# Shaping a minibinder for a pyridoxamine 5'-phosphate oxidase family protein

The starting design is a 65-residue helical minibinder set against a pyridoxamine 5'-phosphate oxidase family protein from Pseudomonadota.

Target sequence: MAKLTSQALEAWNNHDERMVLTTTSQDNAPNSIWVICAKLINDDQFVIANNAFSKTLQNINLGSRGSLLYIAPERESYQVKGTLEYHTDGPIYDDMKIWLDPKFPGKGALVLNIEEVYYGAEQVV

Starting binder: GFIFDFDDPIFAEVMRKVMEEAKKNGGKFDNIDYDAIYKELAKDKSPEDRADLKDYVNFAKAEFQ

This is the structural model for those sequences.
Amino acid sequence: MAKLTSQALEAWNNHDERMVLTTTSQDNAPNSIWVICAKLINDDQFVIANNAFSKTLQNINLGSRGSLLYIAPERESYQVKGTLEYHTDGPIYDDMKIWLDPKFPGKGALVLNIEEVYYGAEQVV
Amino acid sequence: GFIFDFDDPIFAEVMRKVMEEAKKNGGKFDNIDYDAIYKELAKDKSPEDRADLKDYVNFAKAEFQ
């Protein structure tokens, strides 16, 4: 499991509210959604709240890998790719319900375990 | 910010109704009857889908009031 570089972490700490999460179906059809509720844990895992997943959750349940795209000031762009784990109870889920604004449904906690990091076209992890 | 792109069709139904009501009110989101939106959309849904619907209506109420 890889970690964000110092530069990707700085960008993460200043990212635009809206991020893009992409998953794929078993026949390689991509599904991209906006997400706004995520937290970085130990520089190596993103936890993303499932507020209204549908096709995305189907893809996750069938073993999709994931990609999270985020933008920071001055139009810097990072893409993080990795494996996905989904939790509806347990310590990761409980921690998500603590940091998540209670107005959000927070039906489950999606973990993205970092494997690759891209700064635009350049792979930096 | 303002969220449109959750991929659950039930959430899209809620947002469409909220936007329809805002248009009737000059583009303003105050005085939207969220209970009425819930009641209308719940009529054709399973109990499981009604639980999701309730969450999405409550989210919209908190976001736009």

The binder sits on the target in two places. Its N-terminal loop lies along the target's Trp34 and the stretch from Asn51 to Thr56, with binder Asp7 hydrogen-bonding to side chains and backbone there. Its third helix covers the target's Lys103 to Lys107, with Tyr56 and Phe59 packing on the surface and Asp52 and Glu63 forming salt bridges to those lysines.

All structures and outcomes here are model predictions, not laboratory measurements. Each candidate is built from, and compared with, the best design so far, called the reference.

## 1. F6G and K23A

What happens when the binder's Phe6 and Lys23 both shrink?

Result: Predicted affinity increases greatly, and this candidate becomes the reference. Phe6 packs on the target's Asn51 and Ala52, whereas Gly6 makes a backbone-to-backbone hydrogen bond with target Trp34. Binder Asp5 also gains hydrogen bonds to the target's Asn51 and Ile36 backbone. Glycine's small size and flexibility may let the loop settle closer. Position 23 has no stable target contact, though its contribution cannot be separated.

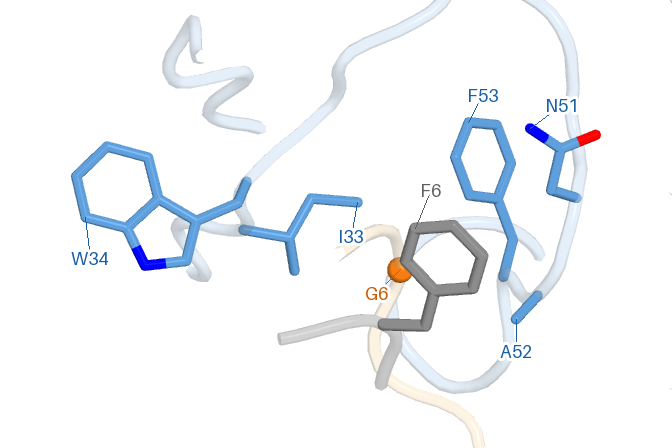
F6G near the target's Trp34, Asn51 and Ala52, with the old side chain gray, the new one orange and target residues blue. Dashes in these pictures mark polar contacts in a single prediction; some don't hold up in repeat predictions, and the text doesn't count them.

## 2. F4P, D7M and F59W

How does the binder respond to Pro4, Met7 and Trp59?

Result: The mutations are predicted to be very harmful. No reliable bound arrangement emerges, so the new contacts are unknown. In the reference, Phe4 packs on the target's Ile36 and Phe104, and Phe59 on its Lys103 and Phe104. Asp7 hydrogen-bonds to target Asn31, Thr56 and the backbone from Ser54 to Thr56. Methionine cannot replace a carboxylate there, which is one plausible cause.

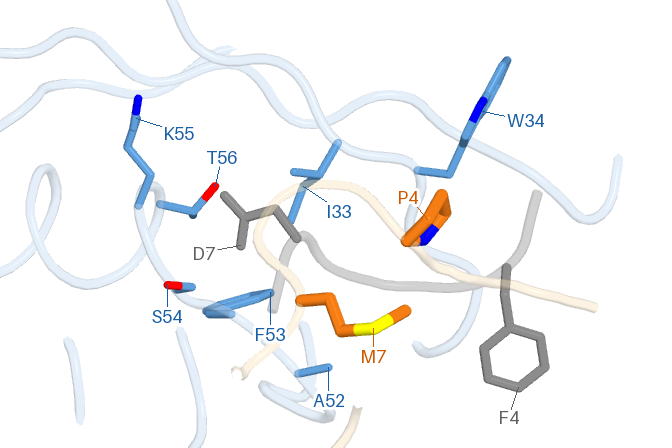
D7M and F4P with the target's Trp34 and Ala52 through Thr56.

## 3. I3W and G6W

What does tryptophan do at loop positions 3 and 6?

Result: This pair is expected to hurt. Ile3 packs on the target's Arg18 and Trp34, but Trp3 finds no lasting contact. Trp6 rests on target Ala52 and lacks glycine's backbone bond to Trp34. Binder Asp5 and Asp7 also lose bonds to the target's backbone, suggesting that bulk pushes the loop out of register.

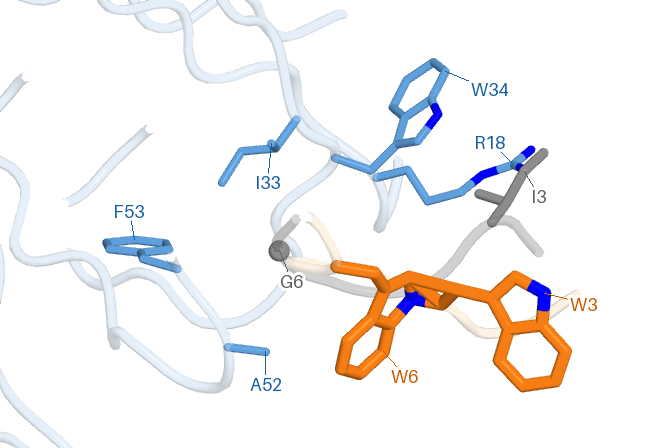
G6W and I3W near the target's Arg18, Trp34 and Ala52.

## 4. D5F and E63Y

What follows when aromatic rings replace the binder's Asp5 and Glu63?

Result: The candidate is predicted to stabilize the complex and takes over as the reference. Phe5 gives up aspartate's hydrogen bonds and packs against the target's Ile36, Asn51, Ala52 and Phe104. Tyr63 trades a salt bridge with target Lys103 for packing on it. Target Lys107 loses a hydrogen bond from binder Tyr56 and gains a salt bridge with Asp55. Covering a largely nonpolar patch with Phe5 is a likely benefit, but neither mutation is tested alone.

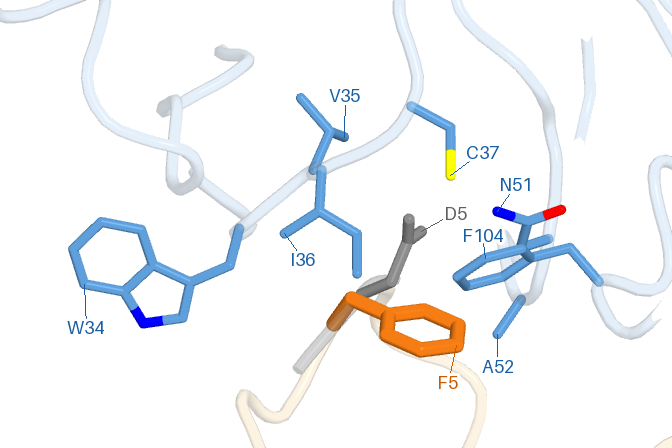
D5F among the target's Ile36, Asn51, Ala52 and Phe104.

## 5. E20A and D30E

Does it matter if the binder's Glu20 becomes alanine and Asp30 becomes glutamate?

Result: These mutations are predicted to be harmless, with no clear gain, so the reference stays. Position 20, in the first helix, and position 30, in a loop, make no persistent target contact before or after.

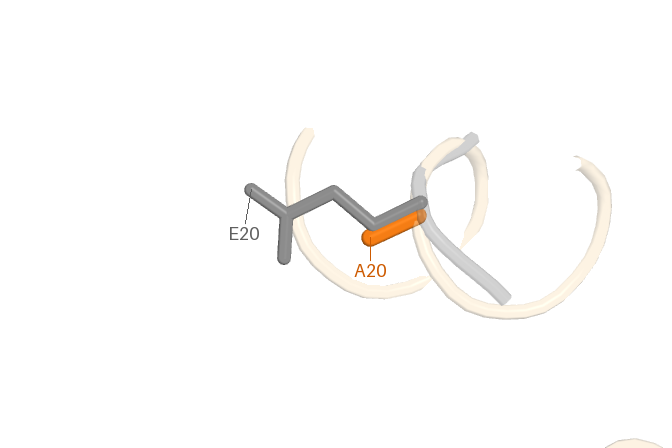
E20A, with no target residue near enough to draw.

## 6. D7S and F59Y

What is the effect of hydroxyl-bearing side chains at positions 7 and 59?

Result: Predicted affinity decreases sharply, and the binder has no dependable placement. Serine is shorter than Asp7 and uncharged, so it may be unable to sustain the hydrogen bonds around the target's Asn31 and Thr56. Tyrosine adds a polar group where Phe59 packs on target Lys103, Phe104 and Pro105. Either could be responsible.

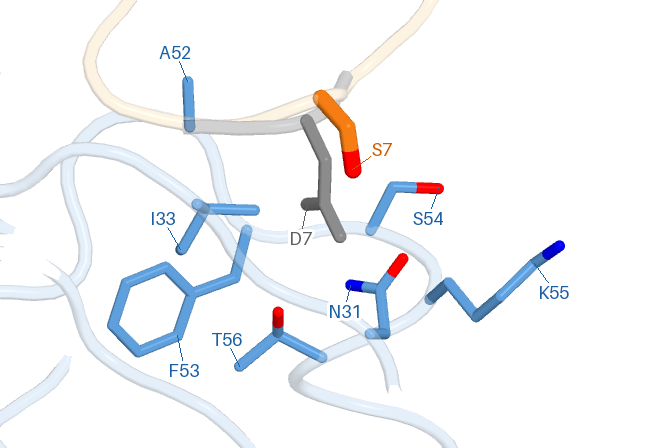
D7S beside the target's Asn31, Ser54, Lys55 and Thr56.

## 7. I3D and F5D

How does the loop fare with aspartate at positions 3 and 5?

Result: The pair is expected to hurt badly. Asp3 forms a salt bridge with target Arg18, on which Ile3 only packs. Asp5 recovers its hydrogen bonds to the target's Asn51 and Ile36 backbone but lacks the ring's contacts with Ala52 and Phe104. The new polar bonds apparently do not repay the lost packing and the cost of taking charges out of water.

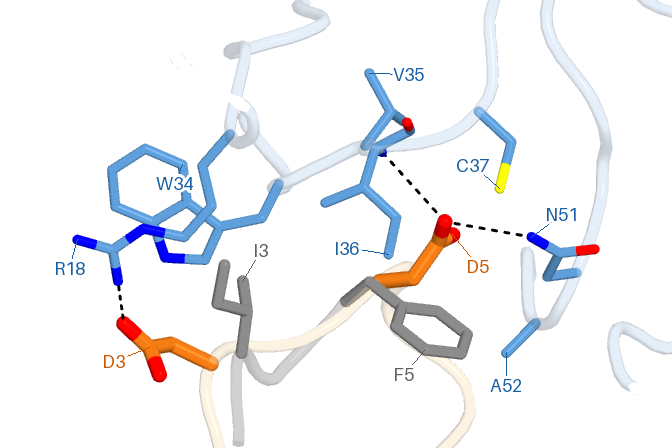
F5D and I3D near the target's Arg18, Ile36 and Asn51.

## 8. F5W, D7E and D8H

What if the loop carries the larger Trp5, Glu7 and His8?

Result: This combination is predicted to destabilize the complex strongly. Glu7 keeps aspartate's hydrogen bonds, and His8 keeps the backbone bond to target Ala52 while losing touch with Ser54. Trp5 leaves the patch that Phe5 covers and lies on target Trp34, which loses its backbone bond with binder Gly6. That displacement looks the likeliest cause.

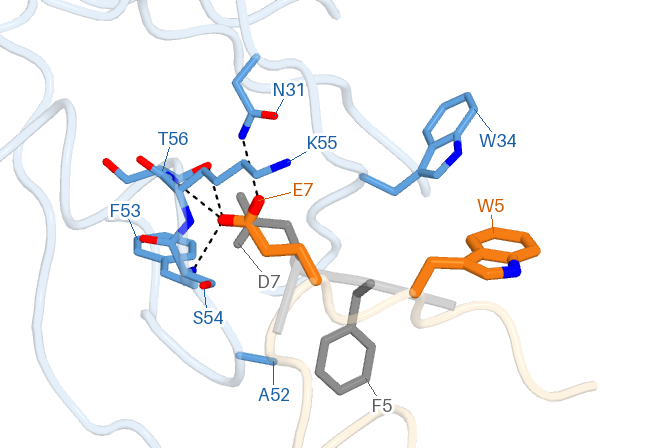
D7E and F5W with the target's Asn31, Trp34, Ala52 and Thr56.

## 9. M15I, I32V and K39E

What comes of mutating the binder's first helix, a connecting loop and its second helix together?

Result: The mutations are predicted to be helpful, making this the new reference. None of these positions holds a contact with the target, before or after, and binder Asp7 even loses its bond to the backbone of target Lys55. The contacts do not explain the gain, which might arise within the binder's own fold.

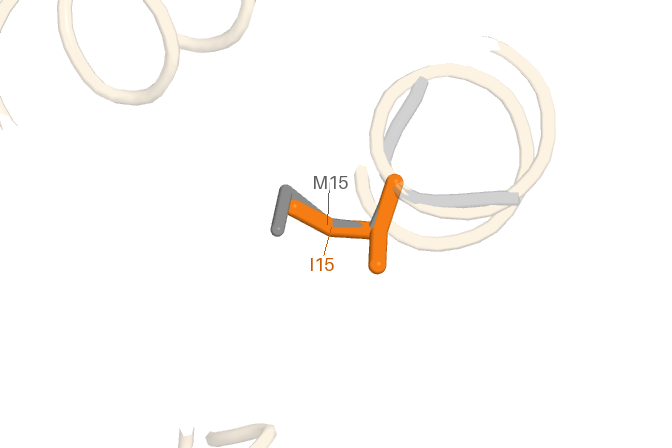
M15I, with no target residue within drawing range.

## 10. F5D and G6F

What happens when positions 5 and 6 return to their starting residues?

Result: Predicted affinity decreases steeply. Asp5 only grazes the target's Ile33 and Trp34, abandoning the patch around Ile36 and Phe104. Phe6 loses the backbone bond to target Trp34 and gains no steady partner. The loop has the same residues in a different order, which suggests that the ring's exact position matters.

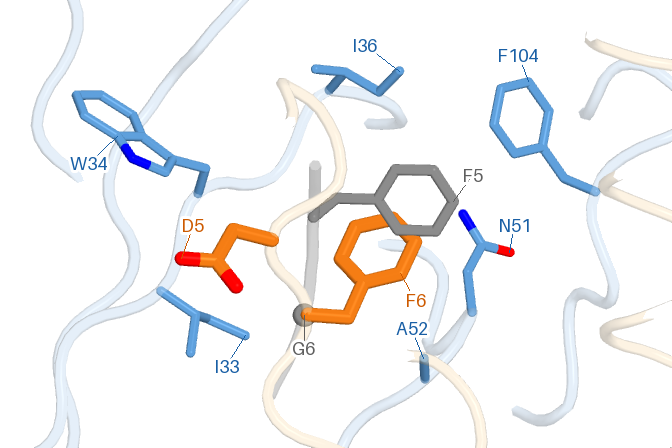
F5D and G6F near the target's Trp34, Ile36, Ala52 and Phe104.

## 11. D55Q and F59I

How does the third helix respond to Gln55 and Ile59?

Result: They are predicted to be highly harmful. Neutral Gln55 still touches target Pro105 but cannot keep the salt bridge to Lys107. Ile59 also reaches only Pro105, losing phenylalanine's packing on target Lys103 and Phe104. Binder Tyr56 slips off Pro105 and Lys107 too, so the helix seems to loosen as a whole.

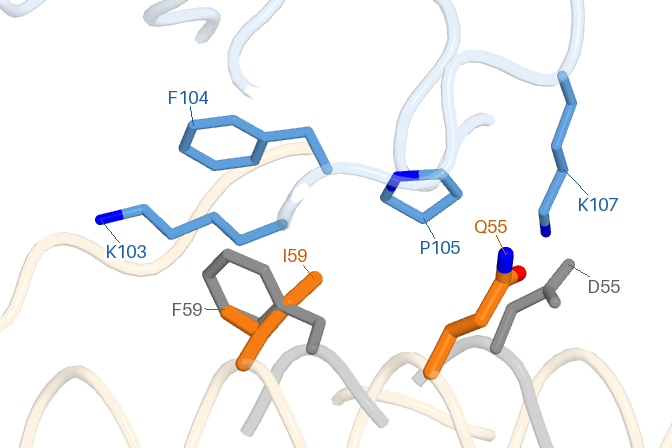
F59I and D55Q against the target's Lys103, Phe104, Pro105 and Lys107.

## 12. F5W and D7L

What does the loop do with tryptophan at 5 and leucine at 7?

Result: This candidate is expected to hurt binding severely, and no trustworthy pose is found. Leucine is close to aspartate in size, but its side chain cannot hydrogen-bond to the target's Asn31 or Thr56. Trp5 also appears in candidate 8, which retains a pose with Glu7, hinting that the carboxylate helps hold the loop in place.

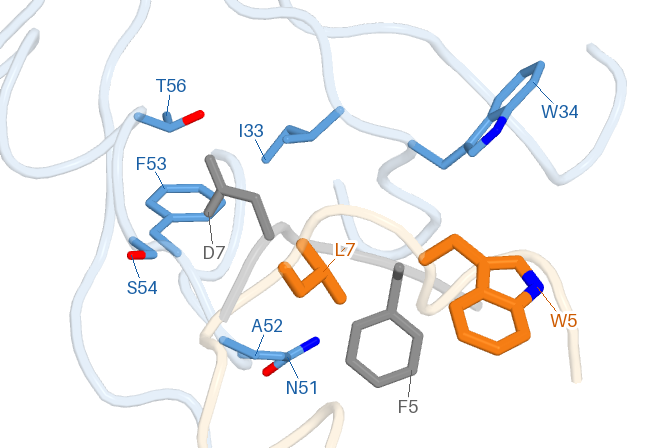
D7L and F5W with the target's Trp34, Ala52, Ser54 and Thr56.

## 13. D8E and F59W

What if the binder's Asp8 lengthens and Phe59 becomes tryptophan?

Result: The pair is predicted to destabilize the complex considerably. Glu8 keeps its backbone bond to target Ala52 but no longer packs on Ser54. Trp59 leaves target Lys103 and extends to Asn51 and Ala52, while binder Phe5 shifts from Asn51, Ala52 and Phe104 toward Arg18 and Trp34. The two rings appear to compete for one space.

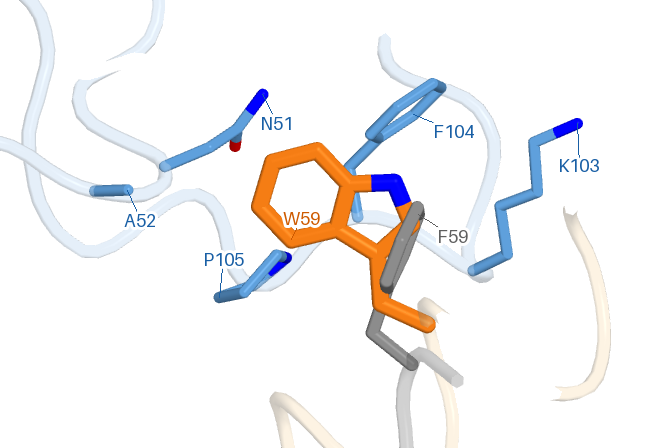
F59W among the target's Asn51, Ala52, Lys103, Phe104 and Pro105.

## 14. F11V, Y56E and F59L

What follows when Phe11, Tyr56 and Phe59 all lose their rings?

Result: A large decrease in affinity is predicted. Val11 still packs on target Ala52. Glu56 gains a salt bridge with target Lys107 but loses Pro105, and Leu59 exchanges target Lys103 for Asn51. Binder Phe5 again loses the target's Asn51, Ala52 and Phe104, suggesting that its seat depends on the neighboring aromatics.

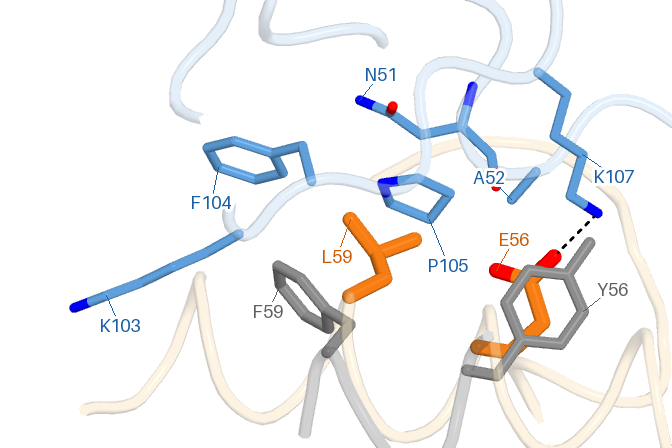
F59L and Y56E near the target's Asn51, Phe104, Pro105 and Lys107.

## 15. F5D, R50K and A62G

How does Asp5 fare alongside Lys50 and Gly62 in the third helix?

Result: The set is predicted to be very harmful. Asp5 again hydrogen-bonds to the target's Asn51 and Ile36 backbone while giving up Ala52 and Phe104. Gly62 loses alanine's contact with target Lys103 and may weaken the helix. Position 50 has no stable contact either way. Lost ring packing is a plausible link to the other F5D candidates.

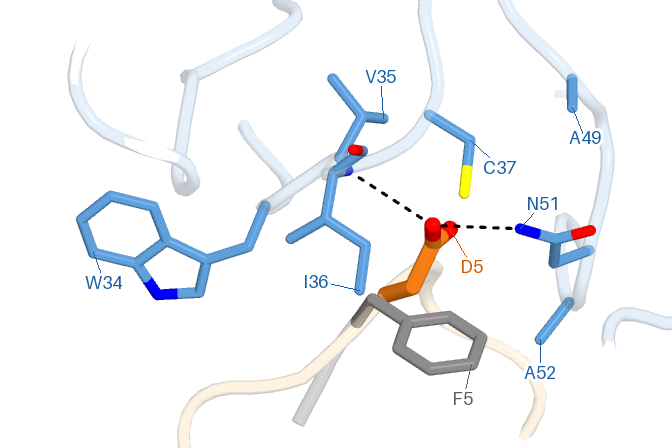
F5D beside the target's Ile36, Asn51 and Ala52.

## 16. I3H and F11K

What do the more polar His3 and Lys11 do?

Result: They are expected to hurt substantially. His3 loses isoleucine's packing on target Arg18, and binder Asp55 comes off target Pro105. Lys11 touches target Ala52, as Phe11 does, but may bring a charge into a poorly hydrated spot. These modest contact changes do not fully explain the drop.

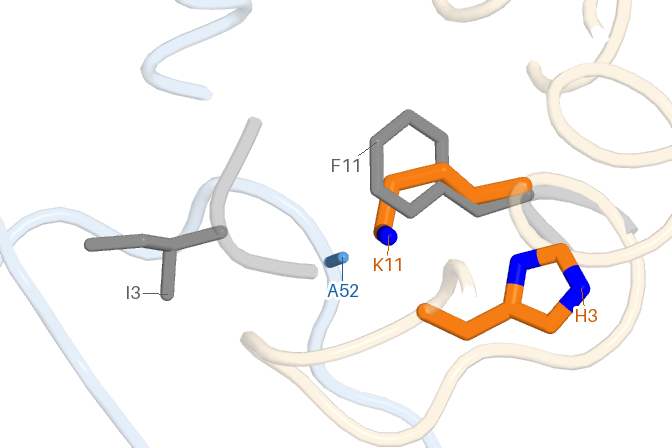
I3H and F11K with the target's Ala52, the old binder overlaid on the new pose.

## What this target wants

Candidate 9 is the best design, with predicted affinity far above the start and a confidently modelled interface. It carries D5F, F6G, M15I, K23A, I32V, K39E and E63Y.

Final binder: GFIFFGDDPIFAEVIRKVMEEAAKNGGKFDNVDYDAIYEELAKDKSPEDRADLKDYVNFAKAYFQ

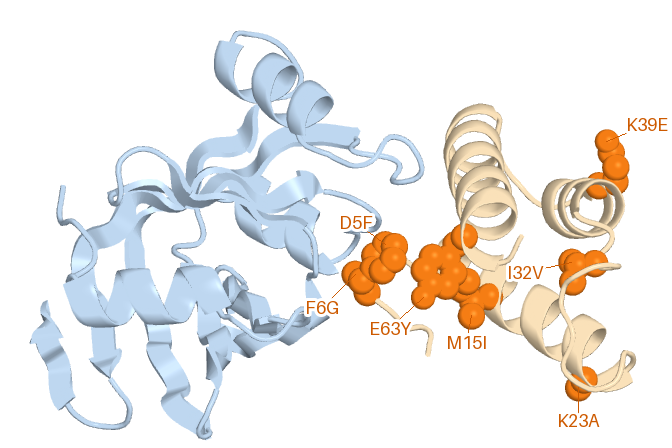
The final complex, with the target pale blue, the binder pale orange and side chains that differ from the start as orange spheres.

The predictions favor a binder loop that lies close to the target's backbone. Phe5 covers the target's Ile36, Asn51, Ala52 and Phe104, and Gly6 pairs with Trp34. Asp7 offers a carboxylate to the polar site at target Asn31 and Ser54 to Thr56, while Asp8 bonds to Ala52 through its backbone. Nonpolar Ile3 and Phe11 flank this stretch.

On the third helix, they favor aromatic Tyr56, Phe59 and Tyr63 over the target's Lys103 to Lys107, with acidic Asp52 and Asp55 beside Lys107.

Although every mutation is tested in combination, the pattern argues against aspartate or tryptophan at 5, bulk at 6, losing the carboxylate at 7 and replacing Phe59. It also cautions against trading nonpolar packing for an extra salt bridge.